Tuning a minibinder against an Agathobacter response regulator

A loop methionine, with a tyrosine as its next neighbor, stood out at an otherwise largely charged site on the target, a response regulator from Agathobacter (possibly a single domain of it).

Target sequence: MRVLNIEDDTFKHNDICKALSGCGIKDIEWSNNLADGWKQIKNSIDSNNPYDLIITDMYYPDEPGGREEQSGDVLIDRVIKNKITIPVILCSSVNLKYPEIYGCVYYSRERNWEADMQKLVNSLVAG

Starting minibinder, 65 residues: SYSYDDIMDILREAAKHPTDRARLERALALAEDYLRENGASMTESELQRTQHSYDRARKKLDALQ

In silico complex, binder last:
Amino acid sequence: MRVLNIEDDTFKHNDICKALSGCGIKDIEWSNNLADGWKQIKNSIDSNNPYDLIITDMYYPDEPGGREEQSGDVLIDRVIKNKITIPVILCSSVNLKYPEIYGCVYYSRERNWEADMQKLVNSLVAG
Amino acid sequence: SYSYDDIMDILREAAKHPTDRARLERALALAEDYLRENGASMTESELQRTQHSYDRARKKLDALQ
Repeated sequence: MRVLNIEDDTFKHNDICKALSGCGIKDIEWSNNLADGWKQIKNSIDSNNPYDLIITDMYYPDEPGGREEQSGDVLIDRVIKNKITIPVILCSSVNLKYPEIYGCVYYSRERNWEADMQKLVNSLVAG
Repeated sequence: SYSYDDIMDILREAAKHPTDRARLERALALAEDYLRENGASMTESELQRTQHSYDRARKKLDALQ
């Protein structure tokens, strides 16, 4: 399973990698901004080696080195508009529901968000 | 008239300019009009996303003196 995680926080990226390792997933690529993450998604499709899962935060820069913006929202819109069938999980401290994507994980160090993430990922692998 | 995608782009762009009072005010007014005219036909997800982006832009406007 090939995973792309789009996230600008190194600690949160590492936390997500640890949760995915618990599901036996080790092929995790990382982007910290919208421009690079979107380019990686398009390149994966264009090379006939698409990601099997996209995990995105809500807030990260539009461009490398930029200020945090609502870029995860833009990414999700692009995936939907371009009819990209790769499953998307929103993993964010903003507790929003997006029935148009595969799932949402409310990320908080005060709760077992890892169990929520692993349930979604395990359902995807099993199906 | 503005589409849902237009309103979301306008709100997100305004939030990138947190000291631009005129841009923030315009974005918020357009979003309010859109919600009034279209809210009954919007999905729950569209309402939540619009409200979230609206609240972010509103917070930035409120922080100006």

All structures and shifts in binding came from computation, and none from experiment. Each step made one or two swaps in the current lead, the best binder up to that point.

1. T43Y, in a binder loop, ranked lower than the starting design. Neither version could be placed reliably on the target, so no contact explained the cost of the larger aromatic side chain.

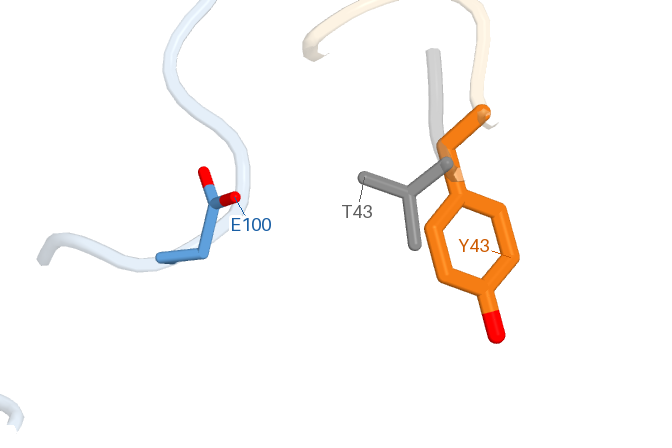
T43Y is shown with target E100, with the old side chain gray, the new one orange and the target's residues blue. In every panel, a dashed line is a polar contact in that particular model; some don't hold up in repeat predictions, and the text doesn't count them.

2. R56F, in binder helix 3, left predicted binding about the same. Trading a positive charge for a phenyl ring did not settle the pose, and the starting design remained the current lead.

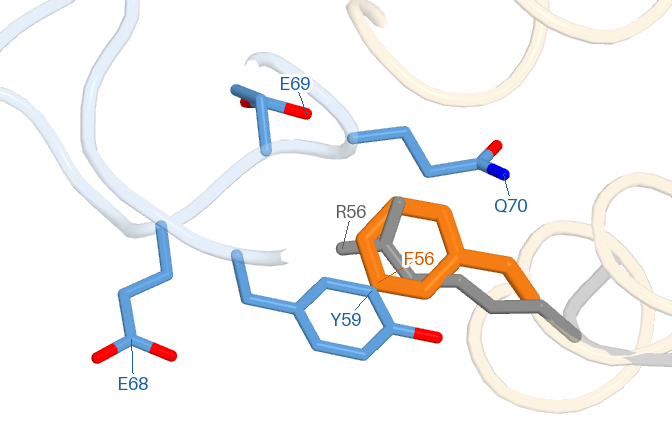
R56F is shown with target Y59, E68, E69 and Q70.

3. H52K/R56H underperformed in silico and was dropped. The pair effectively moved a positive charge one turn along helix 3, but with the docking still uncertain, neither swap could be blamed.

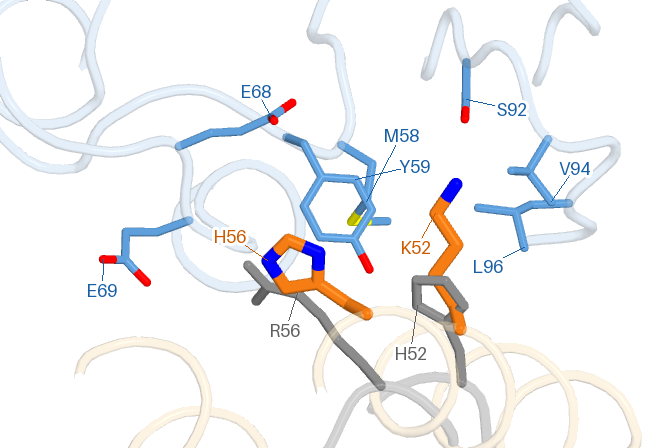
H52K/R56H appears with target residues including M58, Y59, E69 and L96.

4. R49K, also in helix 3, was computed to be unfavorable. Lysine preserved the charge while giving up the guanidinium group, though no dependable pose showed whether that mattered. Arginine stayed.

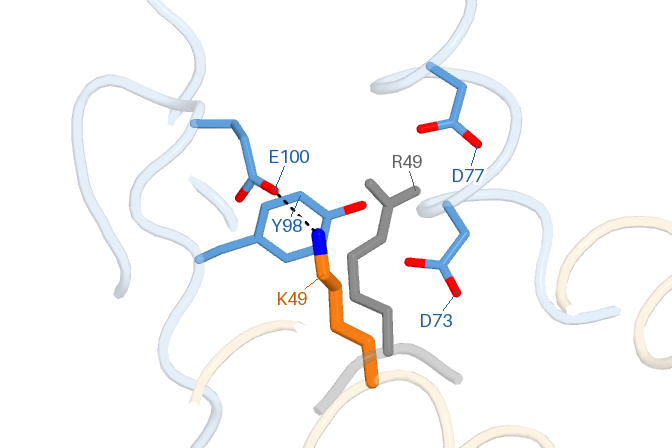
R49K is drawn with target D73, D77, Y98 and E100.

5. D5W, in helix 1, improved predicted binding and became the current lead. The binder now took up a credible pose, with W5 lying against target D77. The swap probably removed repulsion between two carboxylates while offering a broad ring to the target helix.

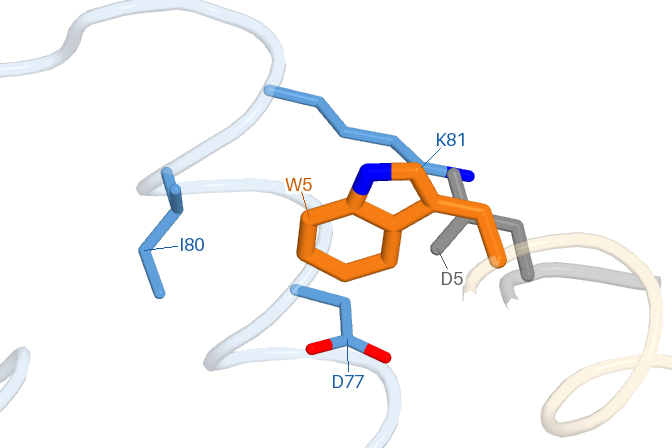
D5W is shown with target D77, I80 and K81.

6. S53E, in helix 3, ranked far lower and was discarded. The serine had hydrogen-bonded to target Q70, and with glutamate the placement became uncertain again. A longer, acidic side chain may have been hard to accommodate near target Q70 and D73.

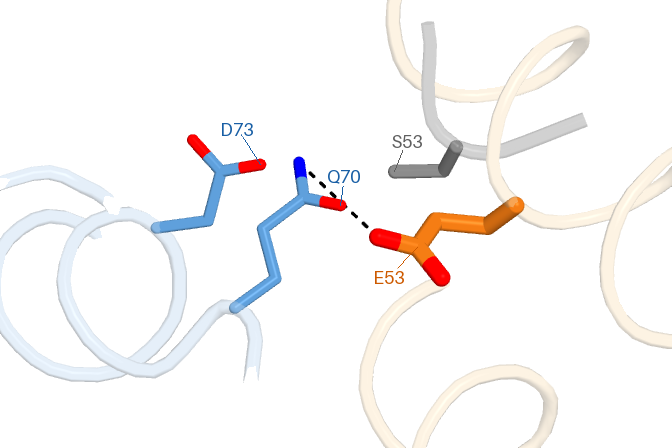
S53E appears with target Q70 and D73.

7. R49M/S53A sharply reduced predicted binding. Binder R49 had formed salt bridges with target D73 and D77 and leaned on target Y98, while binder S53 had bonded to target Q70. Removing both polar groups from this design left no reliable pose, and their shares of the loss could not be separated. The current lead stood.

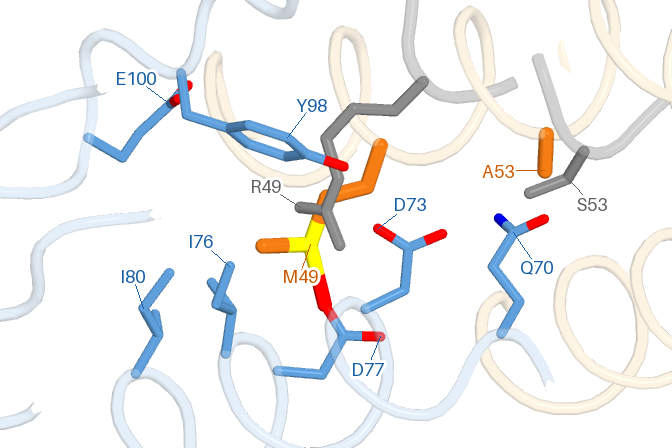
R49M/S53A is drawn with target residues including Q70, D73, D77 and Y98.

8. M8K/H52L outperformed the current lead in silico, and both swaps were kept. In helix 1, M8 had only grazed target D73, whereas K8 formed salt bridges with target D73 and D77. In helix 3, H52 had hydrogen-bonded to target Y59 and touched target V94 and L96; leucine instead settled against target M58. Binder R56 also gained a hydrogen bond to the backbone of target E68. Charge pairing, nonpolar packing or both could have supplied the gain.

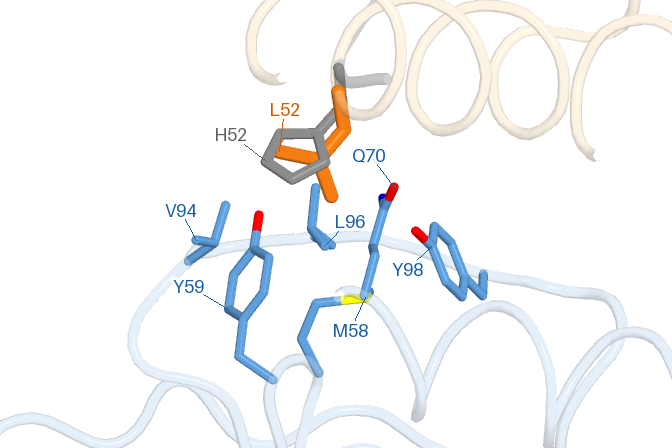
H52L is shown with target residues including M58, Y59, V94 and L96.

9. L52H ranked lower, so leucine stayed. Histidine recovered the hydrogen bond to target Y59 and met target Q70, but gave up target M58. Elsewhere, binder R49 gained a salt bridge to target E100 and binder K60 was no longer near the like-charged target R67, yet binder W5 and R12 lost their packing against target K81 and Q70, respectively. With K8 held constant, this reversal showed that leucine contributed in its own right, plausibly because it suited the nonpolar methionine.

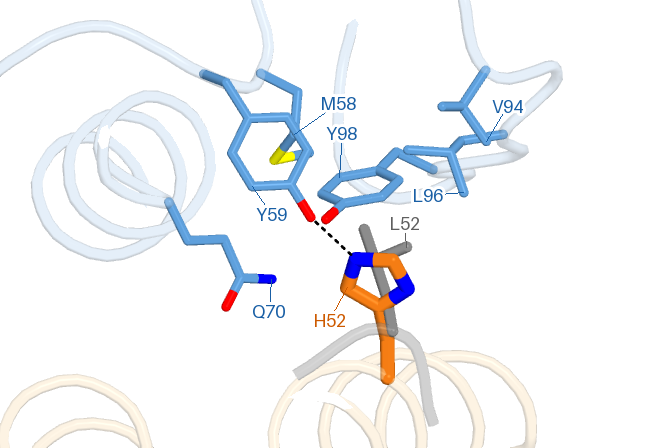
L52H appears with target residues including M58, Y59 and Q70.

10. R49M, this time alone, was computed to be strongly favorable and became the current lead. Arginine had paired with target D73 and D77, bonded to the backbone of the former and rested on target Y98. Methionine surrendered the polar contacts and nestled among target M58, D73 and Y98, while binder Q48 gained a hydrogen bond to the backbone of target K97. A flexible, nonpolar side chain apparently suited this spot. The contrast with step 7 suggested that context mattered: the binder still had S53, and now had L52 nearby and K8 to engage the aspartates.

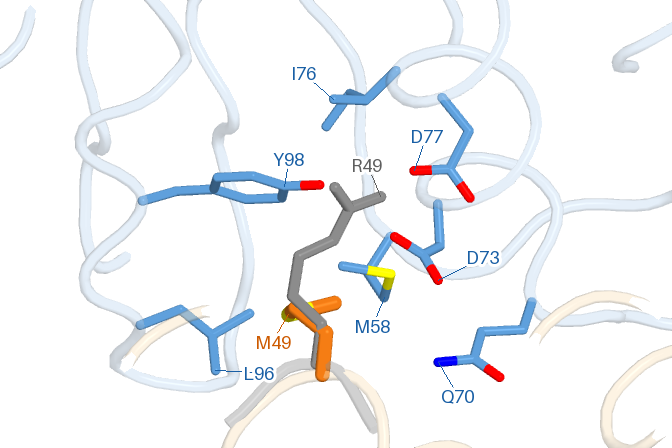
R49M is drawn with target residues including M58, D73, D77 and Y98.

11. K8N/S45L was expected to hurt binding badly and was not kept. It removed the charge that paired with target D73 and D77, along with the helix 3 hydroxyl that bonded to target E100. The variant had no trustworthy placement, and either swap could have been responsible.

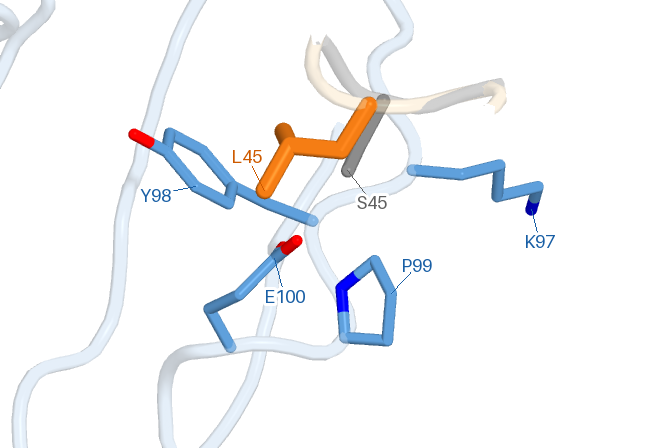
S45L is shown with target K97, Y98, P99 and E100, with the variant laid onto the earlier design's pose.

12. S53A/R56W ranked higher and took over as the current lead. Alanine lost the hydrogen bond to target Q70 and only brushed it. Tryptophan preserved arginine's packing against target Y59 and E69, but not its salt bridge to the latter or its bond to the backbone of target E68. Binder L52 now lay against target Q70 and bonded to it through its own backbone, perhaps replacing the serine's contribution, although binder D9 came close to the like-charged target D77. The broad indole may have packed better, but neither swap was tested alone.

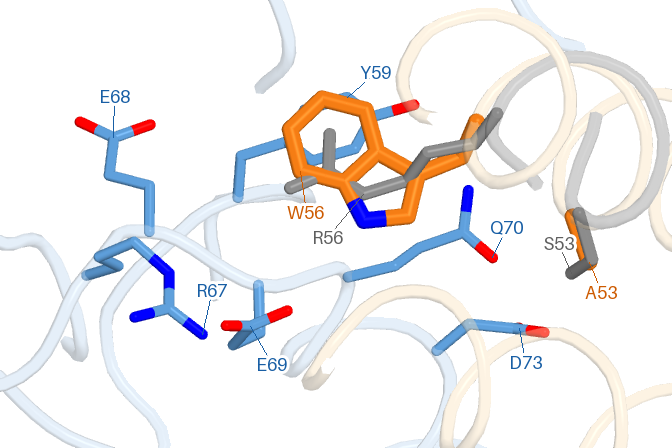
S53A/R56W appears with target residues including Y59, E68, E69 and Q70.

13. R12L, in helix 1, greatly reduced predicted binding and was rejected. Arginine had stretched across target Q70 and V74 and formed salt bridges with target D73 and D77. With leucine the pose was no longer dependable, probably because a short hydrocarbon offered neither the reach nor the charge.

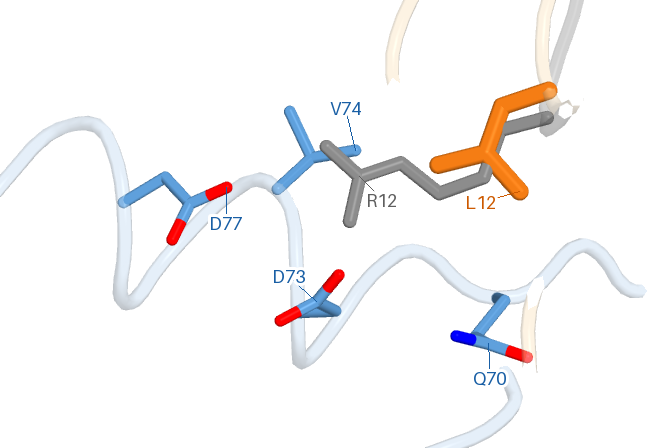
R12L is drawn with target Q70, D73, V74 and D77.

14. M49R underperformed by a wide margin in silico, and methionine was retained. Arginine made salt bridges with target D73, D77 and E100, bonded to the target backbone at D73 and still touched target Y98. However, the contact with target M58 disappeared, as did the packing of binder L52 against target Q70. The ion pairs evidently did not repay the lost fit, perhaps because charged groups are costly to strip of water.

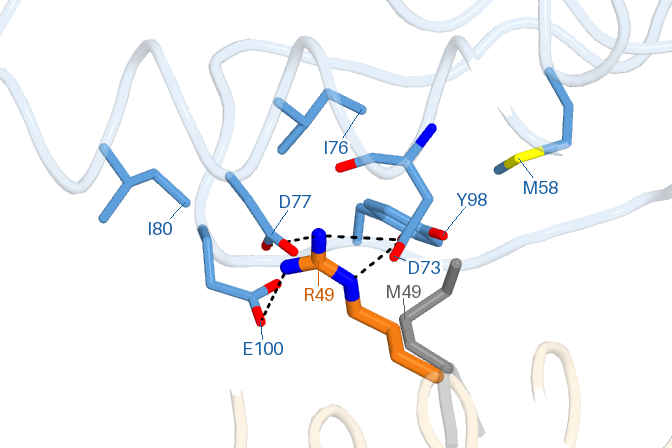
M49R is shown with target residues including M58, D73, Y98 and E100.

15. W5D was computed to be highly unfavorable, so tryptophan remained. It had hydrogen-bonded to target D77 and covered both that residue and target K81. Aspartate instead put a negative charge beside target D77. Binder D9 no longer crowded that acid, but binder L52 lost its backbone bond to target Q70. As in step 5, both packing and charge probably mattered.

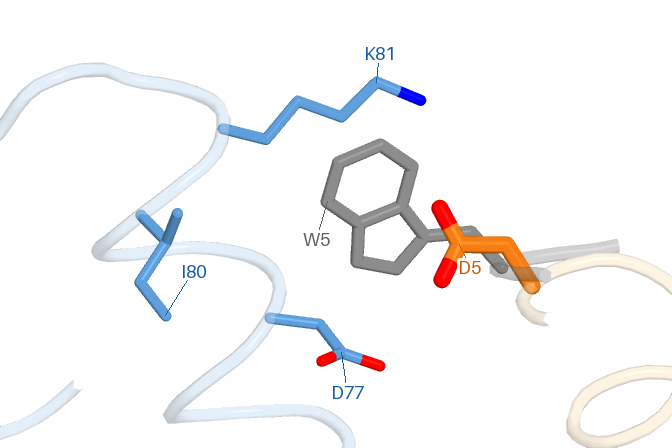
W5D appears with target D77, I80 and K81.

16. K8R ranked far lower, and lysine was kept. Both side chains formed salt bridges with target D73 and D77, so the local contacts did not explain the drop. Binder M49, however, lost its packing against target M58 and D73, suggesting that the bulkier guanidinium disturbed the neighboring fit.

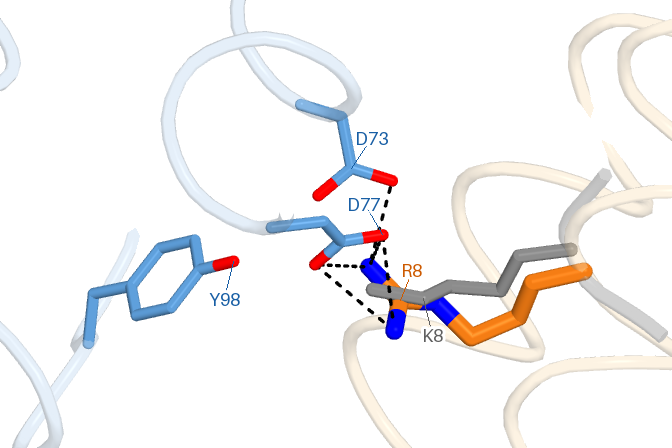
K8R is drawn with target D73, D77 and Y98.

The best design overall came from step 12 and carried D5W/M8K/R49M/H52L/S53A/R56W. It ranked far higher than the start, and its interface was predicted with confidence.

Final sequence: SYSYWDIKDILREAAKHPTDRARLERALALAEDYLRENGASMTESELQMTQLAYDWARKKLDALQ

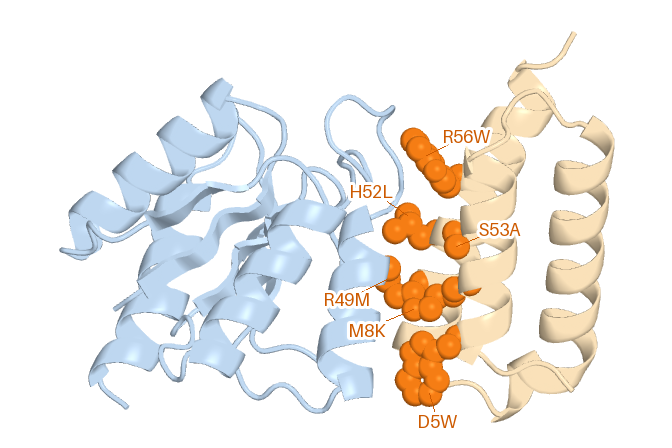
The whole final complex shows the target in pale blue and the binder in pale orange, with side chains that differ from the start as orange spheres.

Taken together, the predictions favored a binder whose helices divided the work. Helix 1 met target D73 and D77 with positive charge, specifically lysine at position 8 and arginine at 12, while a tryptophan at 5 covered target D77 and K81. Helix 3 supplied nonpolar packing, with methionine at 49 against target M58 and Y98 and leucine at 52 against target M58 and Q70. Tryptophan at 56, over target Y59 and E69, was favored together with a small alanine at 53.

Around this core, binder K16 paired with target D62, binder P18 rested on target R67, and binder S45 and Q48 hydrogen-bonded to target E100 and the target K97 backbone, respectively. None of these was tested individually.

The predictions argued against acids at binder positions 5 and 53, leucine at 12, histidine at 52 and even the conservative arginine at 8. Once K8 and L52 were in place, they also disfavored arginine at 49 despite its salt bridges, preferring a binder that paired the target's aspartates from helix 1 and kept the contacts around target M58 nonpolar.